# Designing a minibinder for a Marthavirus ssDNA binding protein

The target is a single-stranded DNA binding protein from Marthavirus.

Target sequence: MLTQAQAVEQAKAELGKDWDERRGTFDVAIELEDDQDFVVIAGAREWLVDQNLDYATYDDSFYWMDKRSGELREGSQMNEPDITKMSKTRRIDGKPTDFDESDDEE

The binding site spreads across helices, loops and strands, mixing exposed hydrophobic side chains with many acidic ones. A 72-residue minibinder meets it mainly through helices 1 and 3.

Starting binder sequence: PPPVENEEDFVRQMLAAYVVDFLRLYGLDPASEDAIAASLAKVRADPELNRKYEVVMNFSEKLYRRRYRARQ

Backbone model:
């Protein structure tokens, strides 16, 4: 299986091919996973890291990366099956997510 | 521009962009505030479309609250 670091490098290589530098500095964020896939978000580092709204990529899809093969599949926050799958993901850093029923975490 | 200081304002701004994307997906007009308001009235009047809208917007709200809190 790919590590998170390997997944980042592979996603950067594949998704960065068509990046327009006028949109910002290309980067990839992988913060969520389930047993099968990483959740991959690609876009401007100025948005992904710095939360600068001038660089927000509102129309970017996210991607599922298969942990075994590294294969990318496009997902959408408008697609109910993808919403359901993402709501069951966990943070790679081990912190709780808002997708959980977080009443017990207070 | 400086980071948004308020979680509610951040979430509100991000959700506004998702409204535009939702309207485009279903062939509704998002080109102005008046057009968005008219399009959302059509969404609310159609029970199936309204259900989909609520699913998308509730999930997106949770996602953006998570992103805001991760900065803290």
């Amino acid at each position: 299986m790919l590590t998170q670091a390997q997944a980042v490098e592979q996603a950067k290589a594949e998704l960065g091919k068509d990046w327009d530098e006028r949109r910002g500095t290309f980067d990839v964020a992988i913060e969520l996973e389930d047993d099968q896939d990483f959740v991959v978000i690609a876009g401007a580092r100025e948005w992904l890291v710095d939360q600068n709204l001038d660089y927000a990529t509102y129309d970017d899809s996210f991607y599922w990366m298969d942990k075994r093969s590294g294969e990318l599949r496009e997902g959408s926050q408008m697609n109910e099956p993808d919403i359901t799958k993402m709501s069951k993901t966990r943070r790679i850093d081990g912190k709780p997510t808002d997708f959980d029923e977080s009443d017990d975490e207070e | 521009p400086p980071p948004v200081e308020n979680e509610e304002d951040f979430v509100r701004q991000m959700l506004a962009a998702y409204v535009v994307d939702f309207l485009r997906l279903y062939g509704l007009d998002p080109a102005s505030e008046d057009a968005i308001a008219a399009s959302l009235a059509k969404v609310r009047a159609d029970p199936e479309l309204n259900r989909k809208y609520e699913v998308v917007m509730n999930f997106s709200e949770k996602l953006y609250r998570r992103r805001y809190r991760a900065r803290q």

All structures and outcomes here come from comparing computed models, and none is measured. Each round mutates the current lead, meaning the best design so far, and is judged against it. Target residues are labelled as such, and all others belong to the binder.

## Round 1: K62->A

K62, in helix 3, rests against target F99. What happens when it is cut back to alanine?

Prediction: The variant is less likely to bind, by the model, and K62 stays. No reliable pose emerges, so its contacts are unknown. Lysine's long hydrocarbon stem may cover the aromatic ring in a way alanine cannot.

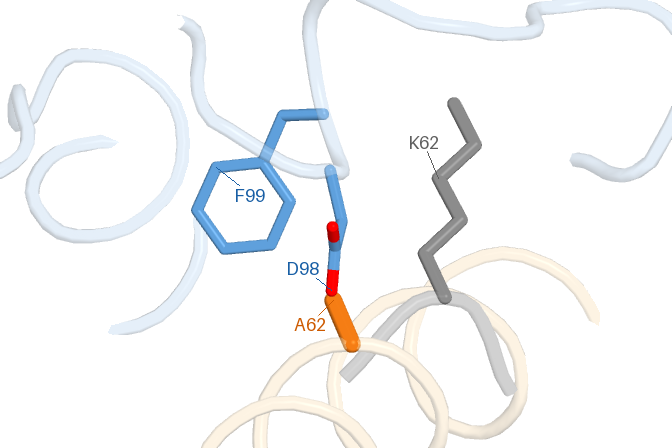
K62->A near target D98 and F99, with the old side chain in gray, the new one in orange and target residues in blue. The close-ups each come from a single predicted structure, whose polar contacts are dashed; the text counts only contacts that most of the models share.

## Round 2: A17->L

In helix 1, A17 lies against target Y58. Does a larger hydrophobic side chain make a difference?

Prediction: Expected binding is about the same, so A17 remains. Leucine touches the same tyrosine, while Y18 and the like-charged D21 both come near target D60. The extra bulk seems to offer no net benefit.

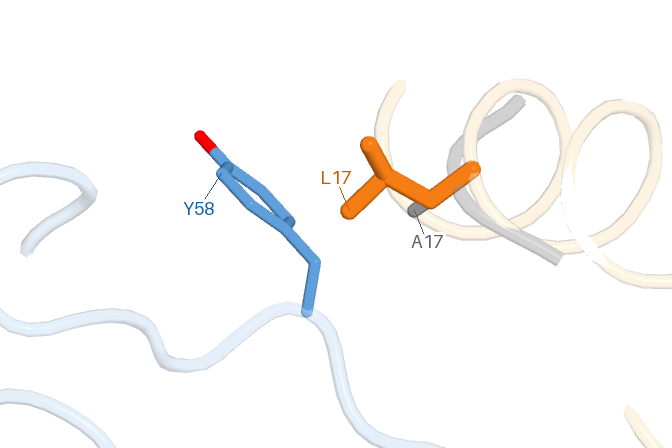
A17->L beside target Y58.

## Round 3: Y18->V

Y18, in helix 1, hydrogen-bonds to target Q77 and presses against target Q77 and M78. How does the smaller valine compare?

Prediction: This design is predicted to bind more tightly and becomes the current lead. Valine only grazes those two residues, but target Q77 gains packing from F59 and hydrogen bonds from S60 and Y64. Removing the bulky ring may let helix 3 settle around the glutamine.

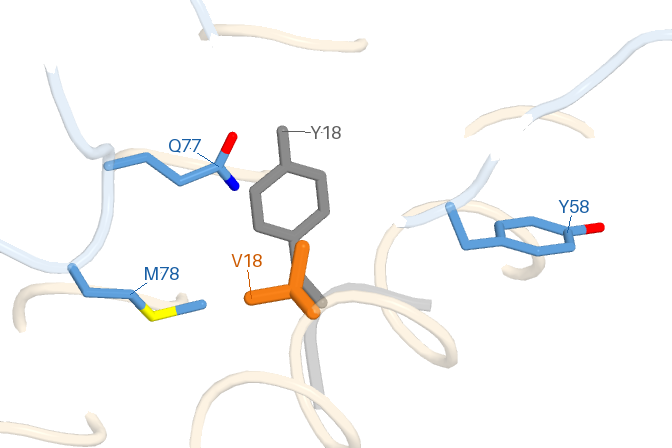
Y18->V with target Y58, Q77 and M78.

## Round 4: Y68->E

Late in helix 3, Y68 makes a backbone hydrogen bond to target Q51. What does glutamate do here?

Prediction: It comes out behind in the prediction and is dropped. E68 has no steady partner, and the binder shifts. D21, Y26 and K52 now touch target M78, E80 and I83, respectively, while A17 leaves target Y58, F22 leaves target M78, and R51 loses its salt bridge to target E80. Another negative charge may be unwelcome on this acidic target.

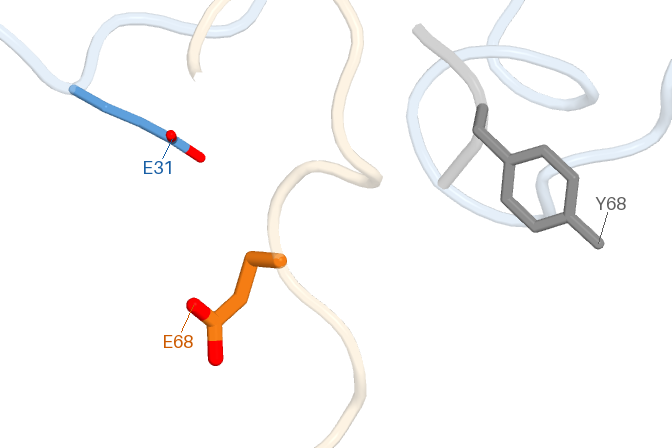
Y68->E near target E31, with the old binder overlaid on the new pose.

## Round 5: R66->F

R66, in helix 3, hydrogen-bonds to the backbone of target D98 and leans on target D98 and F99. What follows from trading its charge for an aromatic ring?

Prediction: The result is a better predicted binder, and F66 is carried forward. The ring nestles among target L32, R91, T97 and F99. This broader packing probably outweighs the lost hydrogen bond.

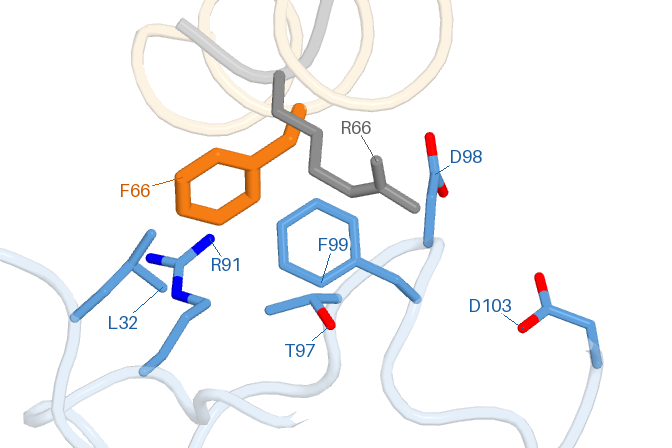
R66->F among target L32, R91, T97, D98, F99 and D103.

## Round 6: F59->L

From the middle of helix 3, F59 contacts target Q77, I83 and M86. How does leucine fare in its place?

Prediction: By the model, the variant is far less likely to bind, and it cannot be placed with confidence. F59 stays. Leucine is also hydrophobic, so the patch may need the ring's reach and flat face.

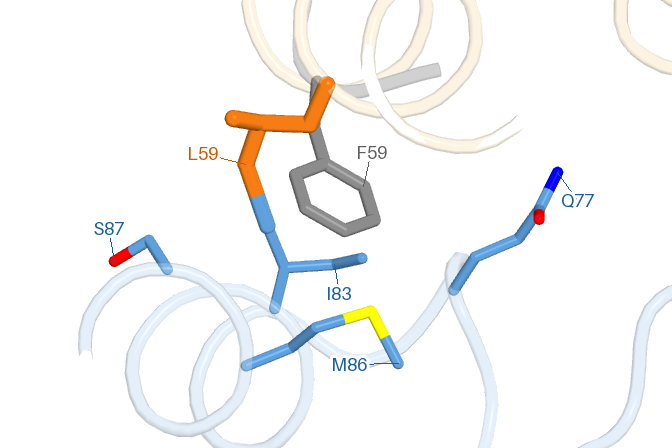
F59->L with target Q77, I83, M86 and S87.

## Round 7: L63->Y

One helical turn along, L63 only brushes target Q77 and F99. What changes with tyrosine?

Prediction: A stronger binder is expected, and it takes over as the current lead. Y63 sits firmly against both residues, suggesting that it fills space leucine leaves open. Elsewhere, F66 loses touch with target T97, and D21 comes close to the like-charged target D60.

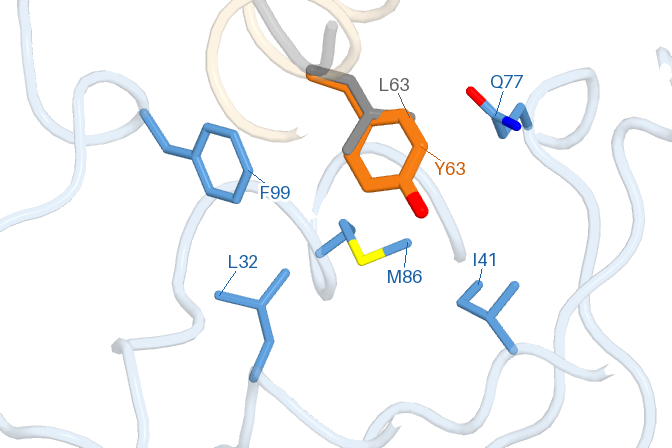
L63->Y among target L32, I41, Q77, M86 and F99.

## Round 8: F59->I

In the current lead, F59 rests on target I83 and M86. How does isoleucine, which branches close to the backbone, suit this spot?

Prediction: It is predicted to bind far more weakly, with no trustworthy pose, so F59 is retained. Both aliphatic replacements fall well short, which suggests that size and aromatic shape matter here beyond hydrophobicity.

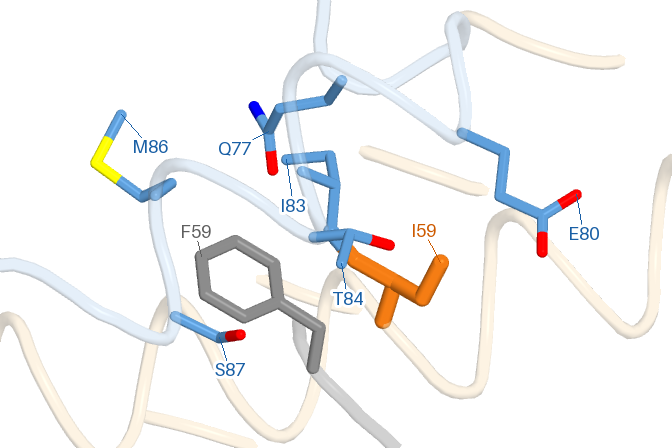
F59->I with target Q77, E80, I83, T84, M86 and S87.

## Round 9: F22->V + Y68->E

F22, in helix 1, lies against target M78, while Y68 now just skims target Q51. What is the effect of shrinking one and charging the other?

Prediction: The pair makes a much poorer predicted binder and is set aside. V22 still reaches target M78, D21 moves from near target D60 to join it, and E68 finds no lasting contact. Round 4 makes the glutamate a suspect, but the two effects cannot be separated here.

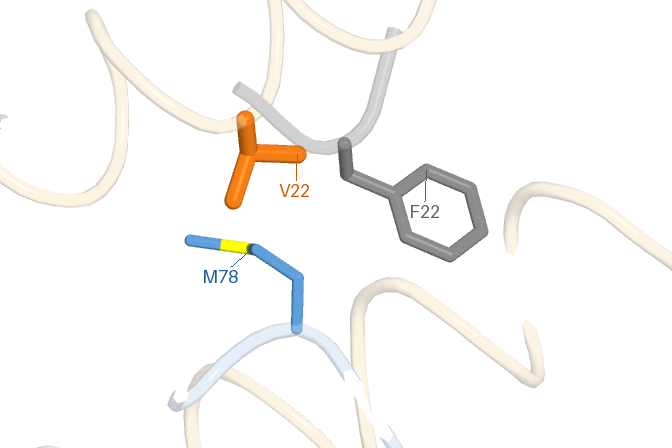
F22->V beside target M78.

## Round 10: Y68->F + R71->F

Y68 lightly touches target Q51. R71, in the C-terminal loop, leans on that same residue and hydrogen-bonds to the backbone of target L48. What if both become phenylalanine?

Prediction: Binding is expected to be weaker, and neither mutation is kept. F68 still grazes target Q51, F71 lies against target A29, L48 and V49, and Q13 meets target L53. The new packing may not repay the loss of arginine's charge and hydrogen bond, though tyrosine's missing hydroxyl could also matter.

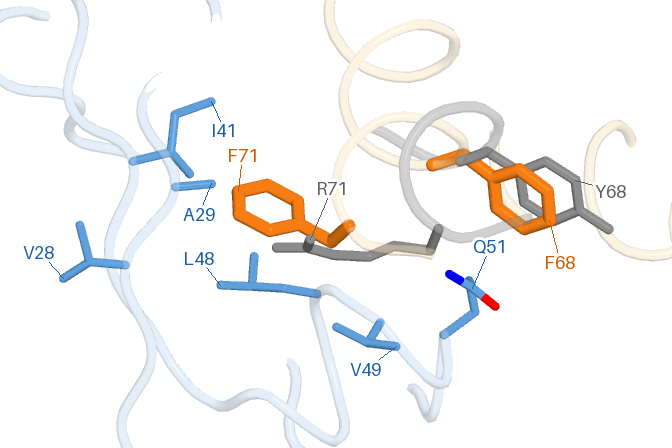
Y68->F + R71->F near target A29, L48, V49 and Q51, with the old binder overlaid on the new pose.

## Round 11: R51->L + R67->G

In helix 3, R51 forms a salt bridge with target E80, and R67 has glancing contacts with target E31, I41, L48 and Q51. How does the design respond to replacing both arginines?

Prediction: It falls far behind in the prediction, and both arginines stay. The pose is too uncertain to read. Plausible causes include the lost salt bridge, less positive charge facing an acidic target, and glycine's tendency to loosen a helix.

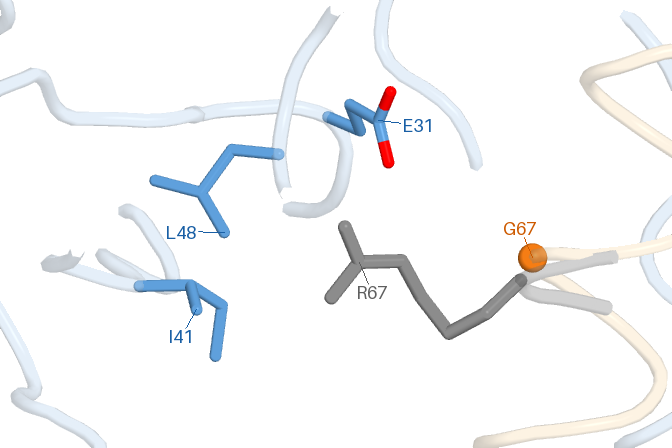
R67->G near target E31, I41 and L48, with the variant overlaid on the earlier design's pose.

## Round 12: F66->K + R69->A

F66 sits against target L32, R91 and F99, and its helix 3 neighbour R69 forms a salt bridge with target D98. What do lysine and alanine bring?

Prediction: This variant is expected to be a much weaker binder, so the current lead stands. K66 lies along target T97, D98 and F99, A69 holds no steady contact, and F59 picks up target F99. Losing the ring's packing, the salt bridge or both could explain the drop.

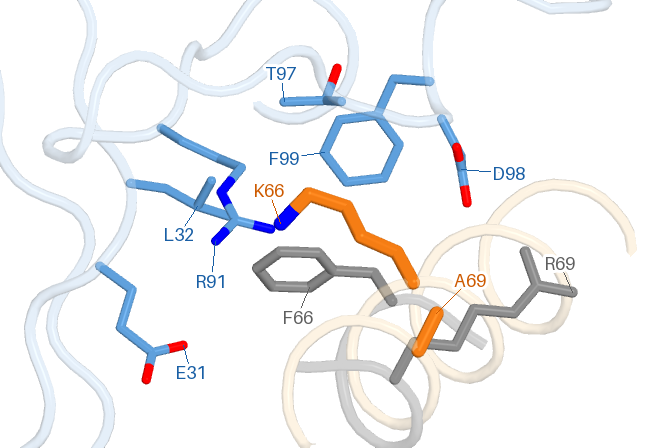
F66->K + R69->A with target E31, L32, R91, T97, D98 and F99.

## Round 13: F22->G

F22 covers target M78 from helix 1. What happens with no side chain there at all?

Prediction: The model makes this design less likely to bind, and F22 remains. Glycine scarcely reaches the methionine. The cost probably comes from lost hydrophobic packing, perhaps together with a more flexible helix.

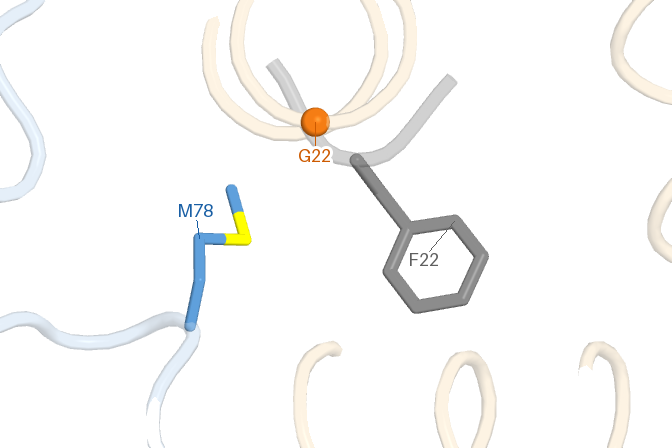
F22->G beside target M78.

## Round 14: V4->P + F10->Y

V4, in the N-terminal loop, has no steady partner in the current lead, while F10 in helix 1 touches target W47 and L53. How do proline and tyrosine compare?

Prediction: Together they come out ahead in the prediction, and both are carried forward. P4 meets target L53, and Y10 rests on target W47 and A56. P3, M14 and V18 also gain contacts with target D54, T57 and Y58, respectively. A stiffer loop or a repositioned ring may seat this end better, but neither mutation can be credited alone.

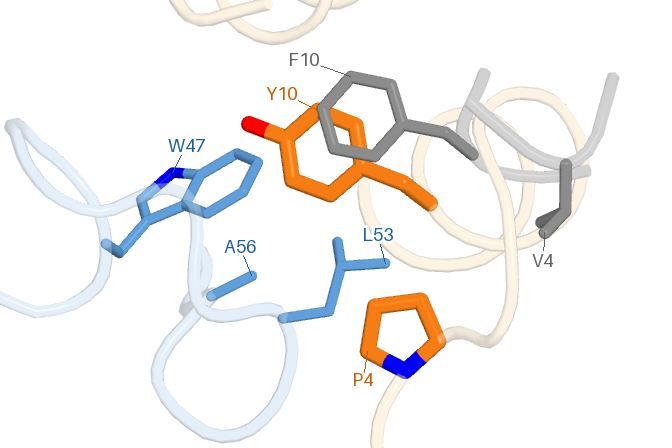
V4->P + F10->Y with target W47, L53 and A56.

## Round 15: Q72->E

Q72, at the binder's C-terminus, makes only faint contact with target Q51. Does a negative charge matter here?

Prediction: Predicted binding is essentially unchanged, and Q72 stays. Glutamate touches the same residue just as lightly, probably leaving its charge out in the solvent.

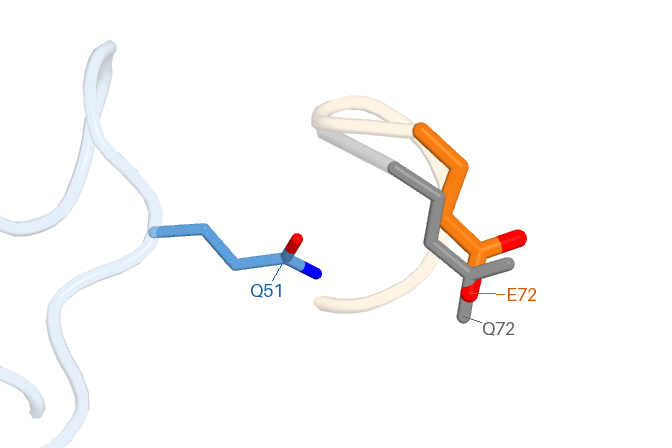
Q72->E beside target Q51.

## Round 16: A70->V

A70, at the end of helix 3, hardly reaches target E31. What does the bulkier valine do?

Prediction: The design is more likely to bind, by the model, and becomes the current lead. V70 rests against target E31, plausibly using the glutamate's hydrocarbon stem. K62 gains a salt bridge to target D103 and Q72 a hydrogen bond to target Q51, while R71 loses packing against target L48.

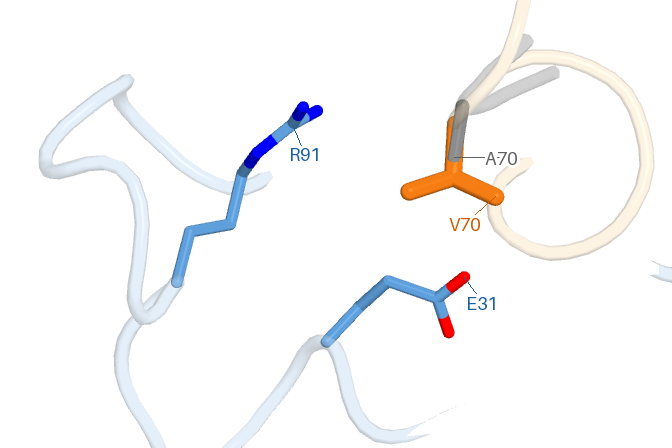
A70->V with target E31 and R91.

## Round 17: E5->K

E5, in the N-terminal loop, brushes target L53. What comes of reversing its charge?

Prediction: The two designs are about level in the prediction, so E5 is retained. Lysine makes the same slight contact, and the salt bridge from K62 to target D103 disappears. This position seems too peripheral for its charge to count for much.

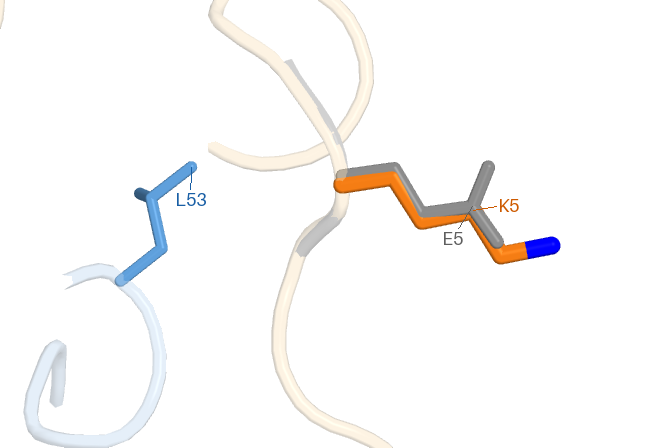
E5->K beside target L53.

## Round 18: D21->L

In helix 1, D21 touches and hydrogen-bonds to target Y58, while sitting near the negative charge of target D60. How does an uncharged leucine fare?

Prediction: It is predicted to bind far more weakly, and D21 stays. L21 contacts target M78 instead. P4 parts from target A56, V18 from target Y58, and K62 from target D103. The aspartate's hydrogen bond may help position helix 1, outweighing the nearby repulsion.

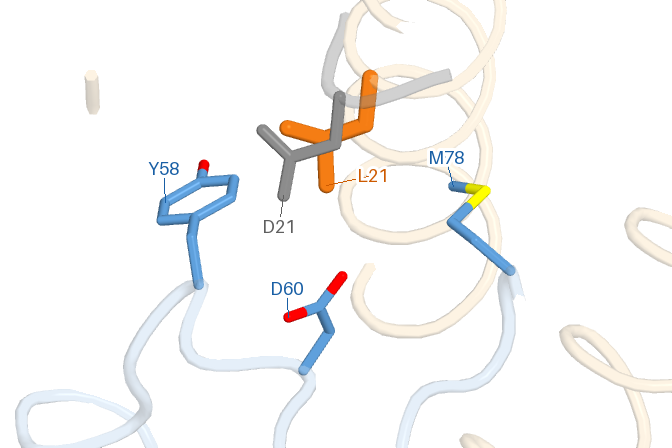
D21->L with target Y58, D60 and M78.

## The best design in the series

The top-ranked design is the lead from round 16, carrying V4->P + F10->Y + Y18->V + L63->Y + R66->F + A70->V. It is a far better predicted binder than the start, and its interface is modelled with confidence.

Final binder sequence: PPPPENEEDYVRQMLAAVVVDFLRLYGLDPASEDAIAASLAKVRADPELNRKYEVVMNFSEKYYRFRYRVRQ

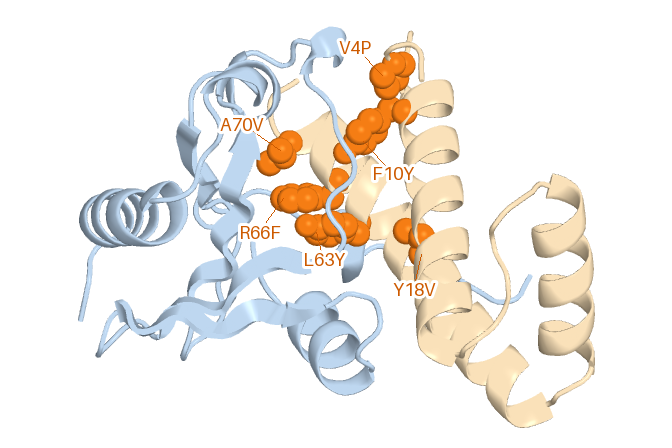
The whole final complex, with the target in pale blue, the binder in pale orange and side chains that differ from the start as orange spheres.

## What this target wants from a binder

The predictions favor an aromatic stripe along helix 3: F59 against target Q77, I83, M86 and F99, Y63 against target F62 and F99, and F66 against target L32 and F99. Valine suits position 70, beside target E31. Positive side chains surround this stripe, with R51, K62, R67, R69 and R71 forming salt bridges to target E80, D103, D59, D98 and E31, respectively. Of these five, only K62 is tested alone.

On helix 1, they favor a large hydrophobic residue at 22 for target M78 and a hydrogen-bonding aspartate at 21 for target Y58. A compact residue at 18 appears to leave room for Y64 to reach target Q77. P4 and Y10, favored as a pair, cover target W47, L53 and A56.

The predictions argue against leucine or isoleucine at 59, leucine at 21, glycine at 22, alanine at 62 and glutamate at 68, as well as the paired mutations that remove arginines at 51, 67, 69 or 71. The substitutions tried at 5, 17 and 72 make little difference.